Scientist: The target is protein MIX23 from Neoptera, possibly a single domain of it: MECEDFLEFQDIIKKLRDVDDMIVYALNNSTPVASFRNDKDPTKMCKELFSTLTKNYETREGKIKGCVHITADKVKELKELKDQKPDDSNLIKRLKKEQTKLRLLQTEVNVEEVIRERTFRLFHERCREFYRPPTLPL

The starting antibody Fv is: VH: QVQLVQSGAEVKKPGASVKVSCKAFGYTSPLHLTHWVRQAPGQGLEWVGWIAFFVGKTRYAQKFQGRVTMTRDTSISTAYMELSRLRSDDTAVYYCARSPLDNFDEFDSWGQGTMVTVSS VL: DIQMTQSPSSVSASVGDRVTIACQASQYIYDFLNWYQQRPGKAPQLLIYKGSNLQSGVPSRFSGSGSGTDFTLTINSLQPEDFATYYCQQDFSKSITFGGGTKLEIK

Predicted structure:
Amino acid sequence: MECEDFLEFQDIIKKLRDVDDMIVYALNNSTPVASFRNDKDPTKMCKELFSTLTKNYETREGKIKGCVHITADKVKELKELKDQKPDDSNLIKRLKKEQTKLRLLQTEVNVEEVIRERTFRLFHERCREFYRPPTLPL
Amino acid sequence: QVQLVQSGAEVKKPGASVKVSCKAFGYTSPLHLTHWVRQAPGQGLEWVGWIAFFVGKTRYAQKFQGRVTMTRDTSISTAYMELSRLRSDDTAVYYCARSPLDNFDEFDSWGQGTMVTVSS
Amino acid sequence: DIQMTQSPSSVSASVGDRVTIACQASQYIYDFLNWYQQRPGKAPQLLIYKGSNLQSGVPSRFSGSGSGTDFTLTINSLQPEDFATYYCQQDFSKSITFGGGTKLEIK
Repeated sequence: MECEDFLEFQDIIKKLRDVDDMIVYALNNSTPVASFRNDKDPTKMCKELFSTLTKNYETREGKIKGCVHITADKVKELKELKDQKPDDSNLIKRLKKEQTKLRLLQTEVNVEEVIRERTFRLFHERCREFYRPPTLPL
Repeated sequence: QVQLVQSGAEVKKPGASVKVSCKAFGYTSPLHLTHWVRQAPGQGLEWVGWIAFFVGKTRYAQKFQGRVTMTRDTSISTAYMELSRLRSDDTAVYYCARSPLDNFDEFDSWGQGTMVTVSS
Repeated sequence: DIQMTQSPSSVSASVGDRVTIACQASQYIYDFLNWYQQRPGKAPQLLIYKGSNLQSGVPSRFSGSGSGTDFTLTINSLQPEDFATYYCQQDFSKSITFGGGTKLEIK
């Protein structure tokens, strides 16, 4: 997984969010039954929708948390090197770059939490009469 | 397992419209995109757009914006592409293709193609 | 739009040869690239998805590699049924684009 440049990472995450945005659009503009007019089993449709949403969140969560972990480890290493060489301007610049990246990655974690809460609330409102999953993936 | 069957060949005059259909047979998840891809004689593949079958949302390539309309009829598992103000350079085989609604727009099922000929 | 440049435009090769087809994107597309095979008079068929993953039912002599902007389709030990045109396709952007194709002729 690529974690070296935040903008490249953000592009990947935005691409992965497109599927969820389409599902949110469907949930906001039609019931799952209306979206599947030729389908005789709305319970099956809601199960498939939930599975898709859950898979996509787990994928994005894994990528974001993995990148946070890698970046946090780099920050720790650079802080230790800076303590040994406090006048090294390259170490100071590298540390600031990784600290900024870590802060931006933490913002992406918060965005994911908001997206998950909103999306699964909408899912519940639209699918509750057909399918109630055992737990939300949070 | 999913088989896509398209409507037959069409011959049209410049300025007319054509509507091509793509009917799905076999088991299908409603969570898919139906894409339209065309191929002029002796040329490569060109993406026209997609329709999200479950909700009817569309996206068109910029080249076709304003001339193409994609629709679907969920009761008969059929997608449609209508291209208006036809020109001779719209002569092509028009394919429908499906992709799952994940983060990959890979086309894993294709129709047989519909030849549209635009001539005066 | 992201431009996809394939090379070569055509290649002649013998059964048993190793053939390599290149595809270059006009901007960074990570690994969002697919490869298709189109036999004469037939619809295209998916060979490789997401840069290097072999579609079910595709022989192992096909392989994909690369990421970013430069991608390669390799056919090891060419077979007579591999006579076809090959296309790359990016699905990173909202506007899907194909390469110009590479026609593979078997001698």

Colleague: All structures and effects of sequence changes here are computed predictions, not measurements.

Scientist: Numbering sequentially along each chain, the first step is heavy Phe54His/Lys57Val with light Phe32Tyr. How does it fare?

Colleague: It ranks worse than the start, which remains the baseline. Heavy CDR2 gets a more polar ring and loses a positive charge, while light CDR1 gains a hydroxyl. Neither design is placed reliably on the target, so contacts cannot explain the difference.

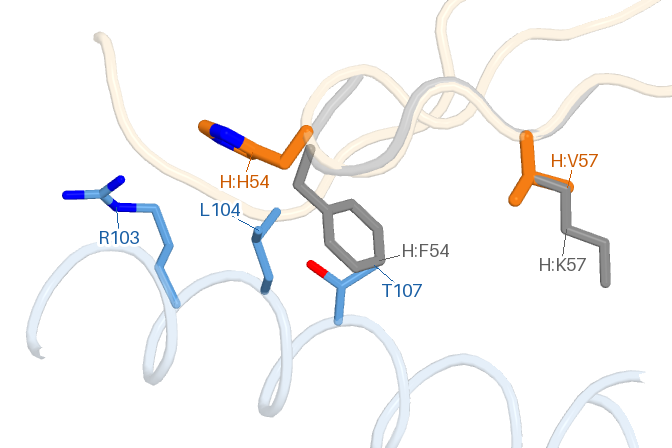
Heavy Phe54His/Lys57Val near target Arg103, Leu104 and Thr107, with the old binder laid onto the new pose, old side chains gray, new ones orange and target residues blue. In every panel, a dashed line is a polar contact in that particular model; a bond that most other predictions lack is treated as absent in the text.

Scientist: What about heavy Lys57Leu with light Phe32Tyr?

Colleague: That ranks better and becomes the baseline. The binder now has a defined position, with light Tyr32 against target Lys15 and heavy Leu57 grazing target Met22. Leucine plausibly suits that nonpolar neighbour better than lysine, but neither change is isolated.

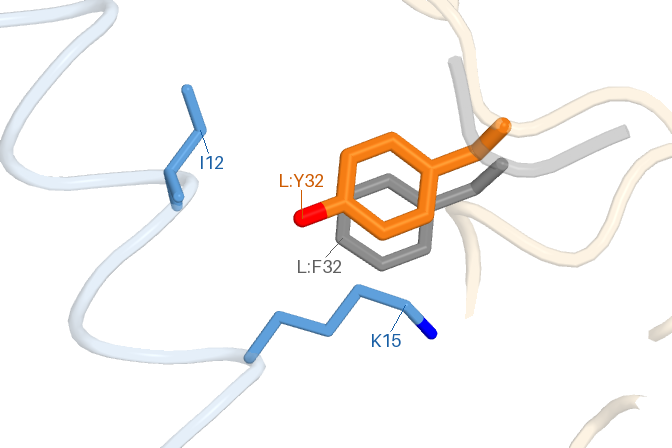
Light Phe32Tyr with target Ile12 and Lys15.

Scientist: Building on that, heavy Tyr27Leu/Leu101Pro?

Colleague: It is expected to be a far weaker binder. In the baseline, heavy Tyr27 in CDR1 rests against target Lys44 and hydrogen-bonds to target Glu48, while heavy Leu101 in CDR3 covers target Val19, Met22 and Ile23. The variant has no dependable placement. Leucine cannot make that hydrogen bond, and proline may bend CDR3 away from the hydrophobic patch.

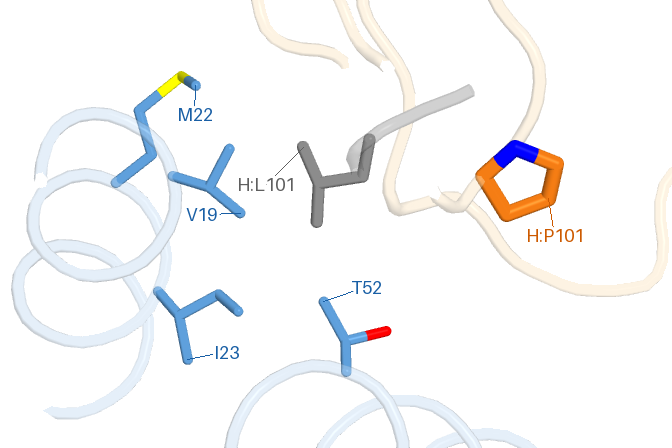
Heavy Leu101Pro laid onto the baseline pose, with target Val19, Met22, Ile23 and Thr52.

Scientist: How does heavy Phe54His with light Tyr30Phe/Tyr32Asp do?

Colleague: It ranks far worse, and its position is uncertain. Heavy Phe54 normally nestles among target Met22, Ile23, Ala26 and Phe36, where histidine may be too polar. Light Tyr30 in CDR1 touches target Glu8 and Asp11, hydrogen-bonding to the latter, and phenylalanine lacks its hydroxyl. Aspartate at light 32 also removes the ring lying against target Lys15.

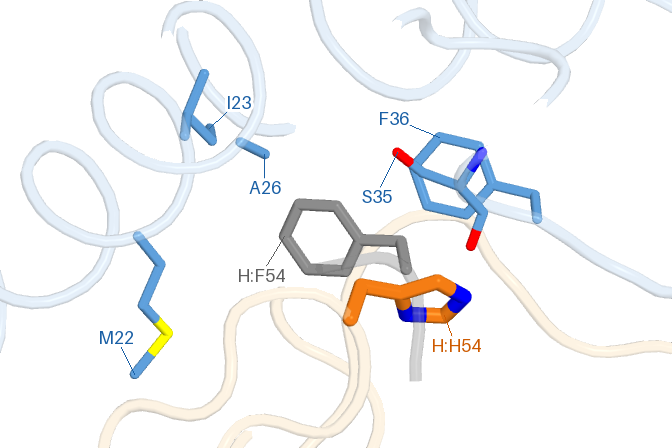
Heavy Phe54His with target Met22, Ile23, Ala26 and Phe36.

Scientist: And heavy Leu31Asn/Phe104Leu with light Tyr30His?

Colleague: A much weaker binder is expected. The baseline sets heavy Leu31 of CDR1 against target Met45, Glu48 and Leu49, and heavy Phe104 of CDR3 against target Val19. No reliable arrangement emerges for the variant. A polar amide at heavy 31 and smaller side chains at the other two sites may all reduce nonpolar contact.

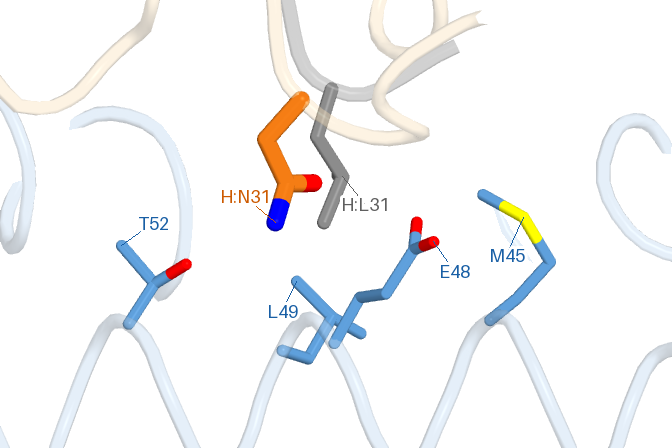
Heavy Leu31Asn laid onto the baseline pose, with target Met45, Glu48, Leu49 and Thr52.

Scientist: What happens with heavy Tyr27Asp/Leu31His/Phe104Glu?

Colleague: This ranks worse, with no trustworthy contacts to inspect. Judging from the baseline, heavy Asp27 could repel target Glu48, heavy His31 brings polarity toward target Leu49, and heavy Glu104 puts a charge beside target Val19.

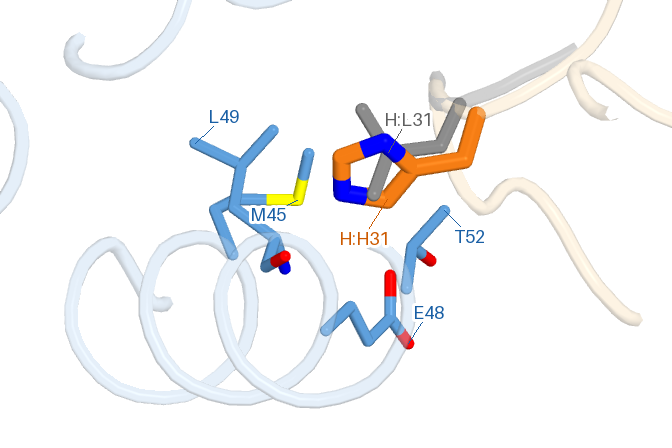
Heavy Leu31His laid onto the baseline pose, with target Met45, Glu48, Leu49 and Thr52.

Scientist: The next step is heavy Leu33Tyr/Phe54Ile.

Colleague: That pair ranks far worse. Heavy Leu33 in CDR1 and heavy Phe54 both meet target Met22 in the baseline, whereas the variant finds no clear seat. Tyrosine may crowd the methionine, and isoleucine, though hydrophobic, lacks the flat face of a ring.

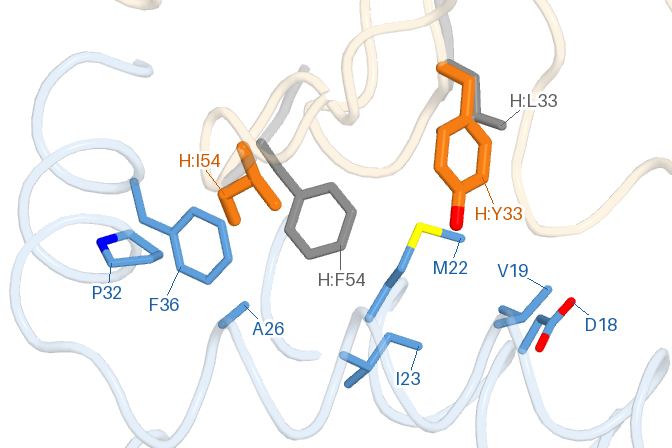
Heavy Leu33Tyr/Phe54Ile laid onto the baseline pose, with target Val19, Met22, Ile23, Ala26 and Phe36.

Scientist: What of heavy Tyr27Trp/Phe54Ile/Leu57Tyr?

Colleague: It is expected to be a far weaker binder, and its placement is unresolved. Larger rings must fit near target Lys44 and Glu48 at heavy 27, and near target Met22 at heavy 57. Heavy Phe54Ile is shared with the previous step, which makes it a suspect without proving it the cause.

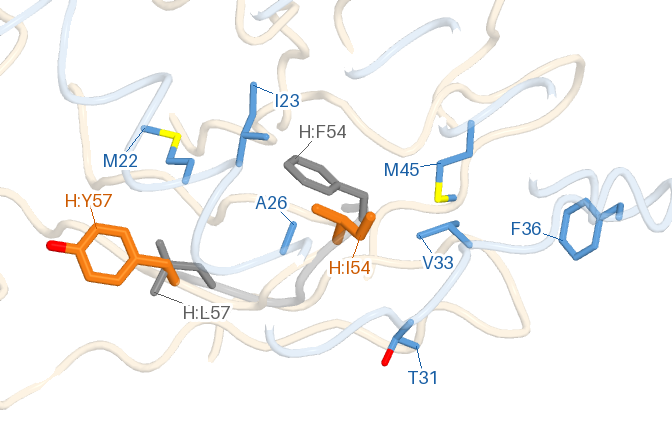
Heavy Phe54Ile/Leu57Tyr with target Met22, Ile23, Ala26 and Phe36.

Scientist: And heavy Phe54Tyr/Val55Ile?

Colleague: The design ranks far worse. These CDR2 neighbours both touch target Ala26 in the baseline. Adding just a hydroxyl to one and a carbon to the other leaves the binder without a convincing position, which suggests little spare room there.

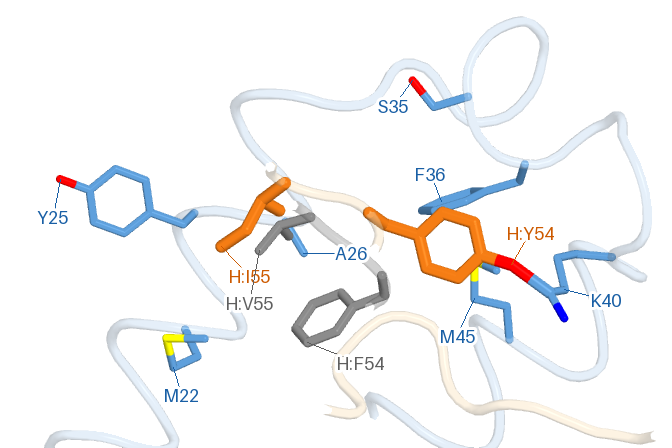
Heavy Phe54Tyr/Val55Ile with target Met22, Tyr25, Ala26 and Phe36.

Scientist: How about heavy Pro30Leu with light Phe92Lys?

Colleague: This is expected to be a stronger binder, and both changes enter the baseline. Heavy Leu30 in CDR1 keeps proline's contact with target Met45. In light CDR3, Phe92 lies against target Asp11, while its lysine replacement only brushes target Lys15.

The gains appear elsewhere: light Lys94 forms a salt bridge with target Asp18, light Tyr32 reaches target Ile12, and heavy Asp102 settles against target Lys55. The binder may be seating itself differently, perhaps helped by a positive charge near the target's acidic first helix, though either change could be responsible.

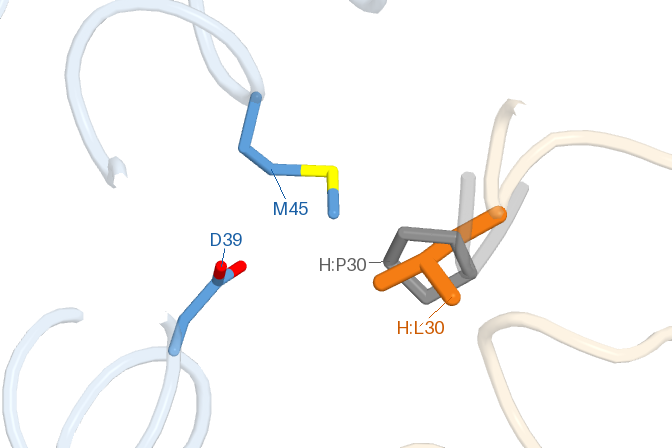
Heavy Pro30Leu with target Asp39 and Met45.

Scientist: From there, what does heavy Val55Ser/Asp102Leu do?

Colleague: It ranks about the same, so the baseline stands. Heavy Ser55 retains target Ala26 and adds target Tyr25. In CDR3, heavy Leu102 gives up aspartate's salt bridge to target Lys55 but lies along target Thr52, Lys55 and Asn56, and heavy Leu101 picks up target Ile23. The added packing may roughly repay the lost charge pair.

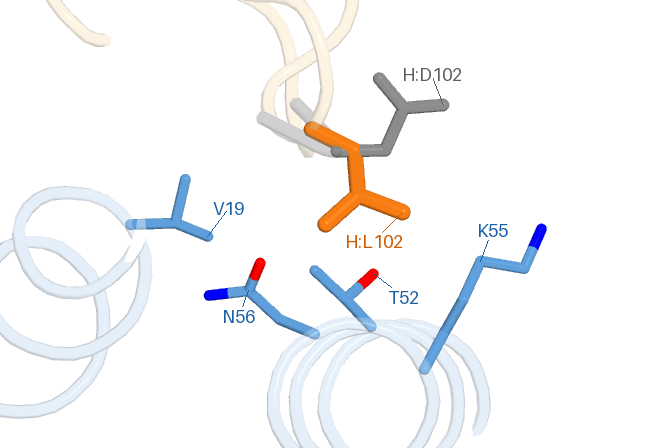
Heavy Asp102Leu with target Val19, Thr52, Lys55 and Asn56.

Scientist: And light Tyr30Leu/Lys50Trp?

Colleague: That ranks far worse, with no settled placement. In the current baseline, light Tyr30 contacts target Glu2, Glu8 and Ile12, and its hydrogen bond goes to that Glu8. Light Lys50 in CDR2 sits near the similarly charged target Lys63. Any relief from that repulsion seems outweighed by the loss of tyrosine, the bulk of tryptophan, or both.

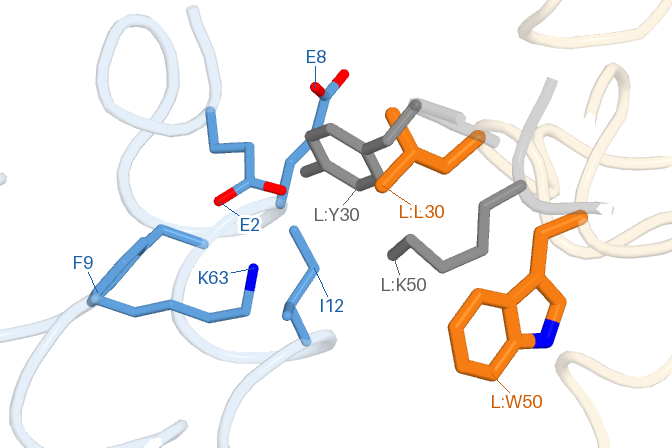
Light Tyr30Leu/Lys50Trp with target Glu2, Glu8, Ile12 and Lys63.

Scientist: What comes of heavy Ala52Val with light Tyr30Phe?

Colleague: A far weaker binder is expected, and its contacts cannot be read reliably. Phenylalanine keeps the ring at light 30 but has no hydroxyl to offer target Glu8. Heavy Ala52 in CDR2 just skims target Met22, so crowding by the branched valine is another possible cause.

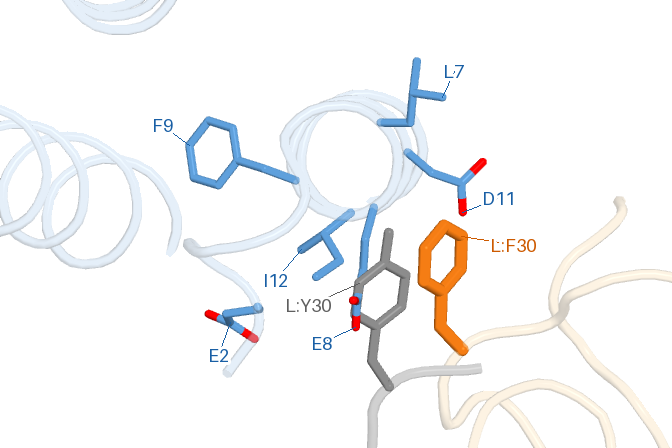
Light Tyr30Phe with target Glu2, Glu8, Asp11 and Ile12.

Scientist: Next is heavy Leu31Ser/Asp102Gln with light Tyr30Lys.

Colleague: This step ranks far worse and leaves the binding position unclear. Serine probably cannot cover target Glu48 and Leu49 as heavy Leu31 does, and neutral glutamine cannot form the salt bridge to target Lys55. Lysine at light 30 might complement the target's nearby glutamates, but it forfeits the ring against target Ile12.

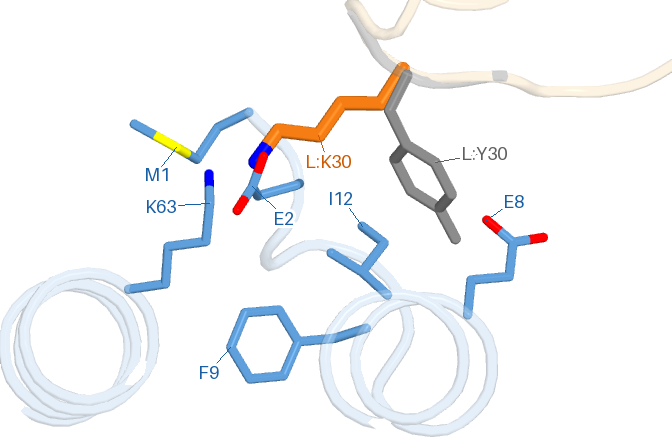
Light Tyr30Lys laid onto the baseline pose, with target Met1, Glu2, Glu8 and Ile12.

Scientist: How does heavy His32Tyr/Asp102Leu/Phe104Tyr fare?

Colleague: It ranks far better, and all three changes join the baseline. Heavy Phe104 has no consistent target contact going into this step, whereas tyrosine lies against target Lys15, Asp18 and Val19 and hydrogen-bonds to that aspartate. Heavy Leu102 again trades the salt bridge for contact with target Thr52, Lys55 and Asn56. Elsewhere, heavy Leu30 gains target Phe36 and Lys40, and heavy Leu57 closes onto target Met22.

Because heavy Asp102Leu also appears in a step with an unchanged ranking, heavy Tyr104 is the most tempting explanation. It is not isolated, however. Heavy 32 in CDR1 has no steady target contact before or after, yet its tyrosine could help shape the loop.

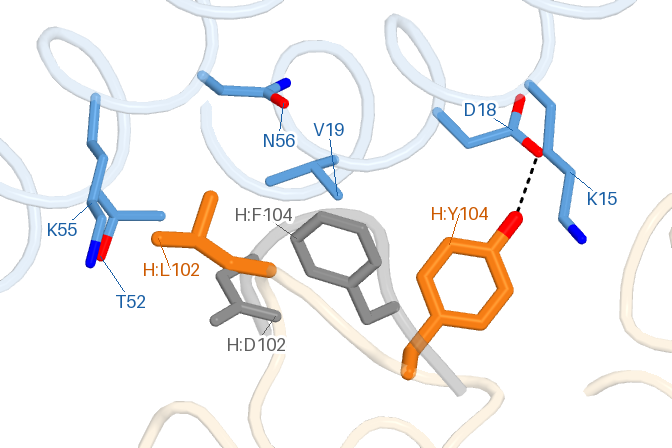
Heavy Asp102Leu/Phe104Tyr with target Lys15, Asp18, Val19, Thr52, Lys55 and Asn56.

Scientist: And heavy Phe53Thr/Val55Ser?

Colleague: The ranking is essentially unchanged, and neither change is kept. Heavy 53 in CDR2 makes no lasting target contact in either form, and serine at heavy 55 meets target Tyr25 and Ala26 just as valine does. Heavy Leu30 exchanges target Phe36 and Lys40 for target Lys44 and Glu48, with a backbone hydrogen bond to the glutamate, while heavy Phe54 loses target Ile23. These shifts may cancel out.

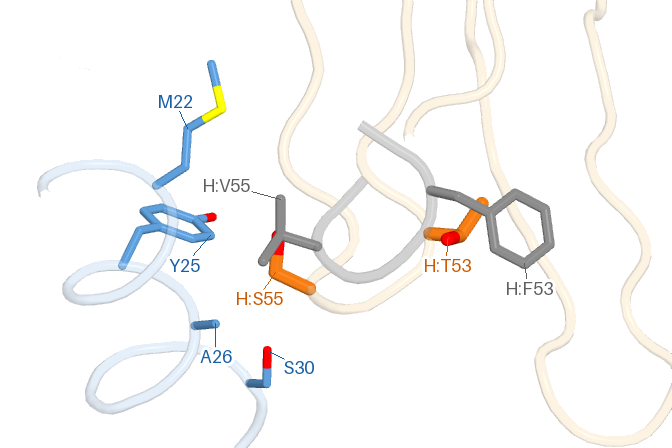
Heavy Phe53Thr/Val55Ser with target Met22, Tyr25, Ala26 and Ser30.

Scientist: Which design is best overall?

Colleague: The one carrying heavy Pro30Leu/His32Tyr/Lys57Leu/Asp102Leu/Phe104Tyr and light Phe32Tyr/Phe92Lys. It is expected to be a far stronger binder than the start, with moderate confidence in its predicted interface. Its sequence is: VH: QVQLVQSGAEVKKPGASVKVSCKAFGYTSLLYLTHWVRQAPGQGLEWVGWIAFFVGLTRYAQKFQGRVTMTRDTSISTAYMELSRLRSDDTAVYYCARSPLLNYDEFDSWGQGTMVTVSS VL: DIQMTQSPSSVSASVGDRVTIACQASQYIYDYLNWYQQRPGKAPQLLIYKGSNLQSGVPSRFSGSGSGTDFTLTINSLQPEDFATYYCQQDKSKSITFGGGTKLEIK

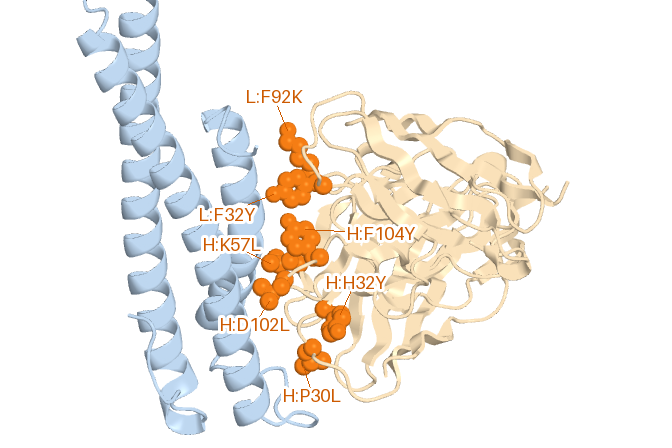
The whole final complex, with the target pale blue, the binder pale orange and side chains that differ from the start as orange spheres.

Scientist: So what does this target want from a binder?

Colleague: The predictions favor a closely fitted hydrophobic centre, with heavy Trp50, Phe54, Leu57 and Leu101 over target Val19, Met22, Ile23, Tyr25 and Ala26. Leucines extend it: heavy 30 toward target Phe36 and Met45, heavy 31 toward target Leu49, and heavy 102 along target Thr52, Lys55 and Asn56.

Alongside, they favor tyrosines that both pack and hydrogen-bond to acids: heavy Tyr104 with target Asp18, light Tyr32 with target Glu2, and light Tyr30 with target Glu8, although that last pair only packs in the final design. Salt bridges link heavy Arg59 and light Lys94 to target Asp18, heavy Asp105 to target Lys15, and light Lys92 to target Glu8.

Heavy 53 and 55 appear to tolerate small polar side chains. The predictions argue against replacing heavy Phe54 or light Tyr30, even with close relatives, and against polar residues at heavy 31 or proline at heavy 101. Each of those changes comes with others, so these cautions are inferences from combined changes.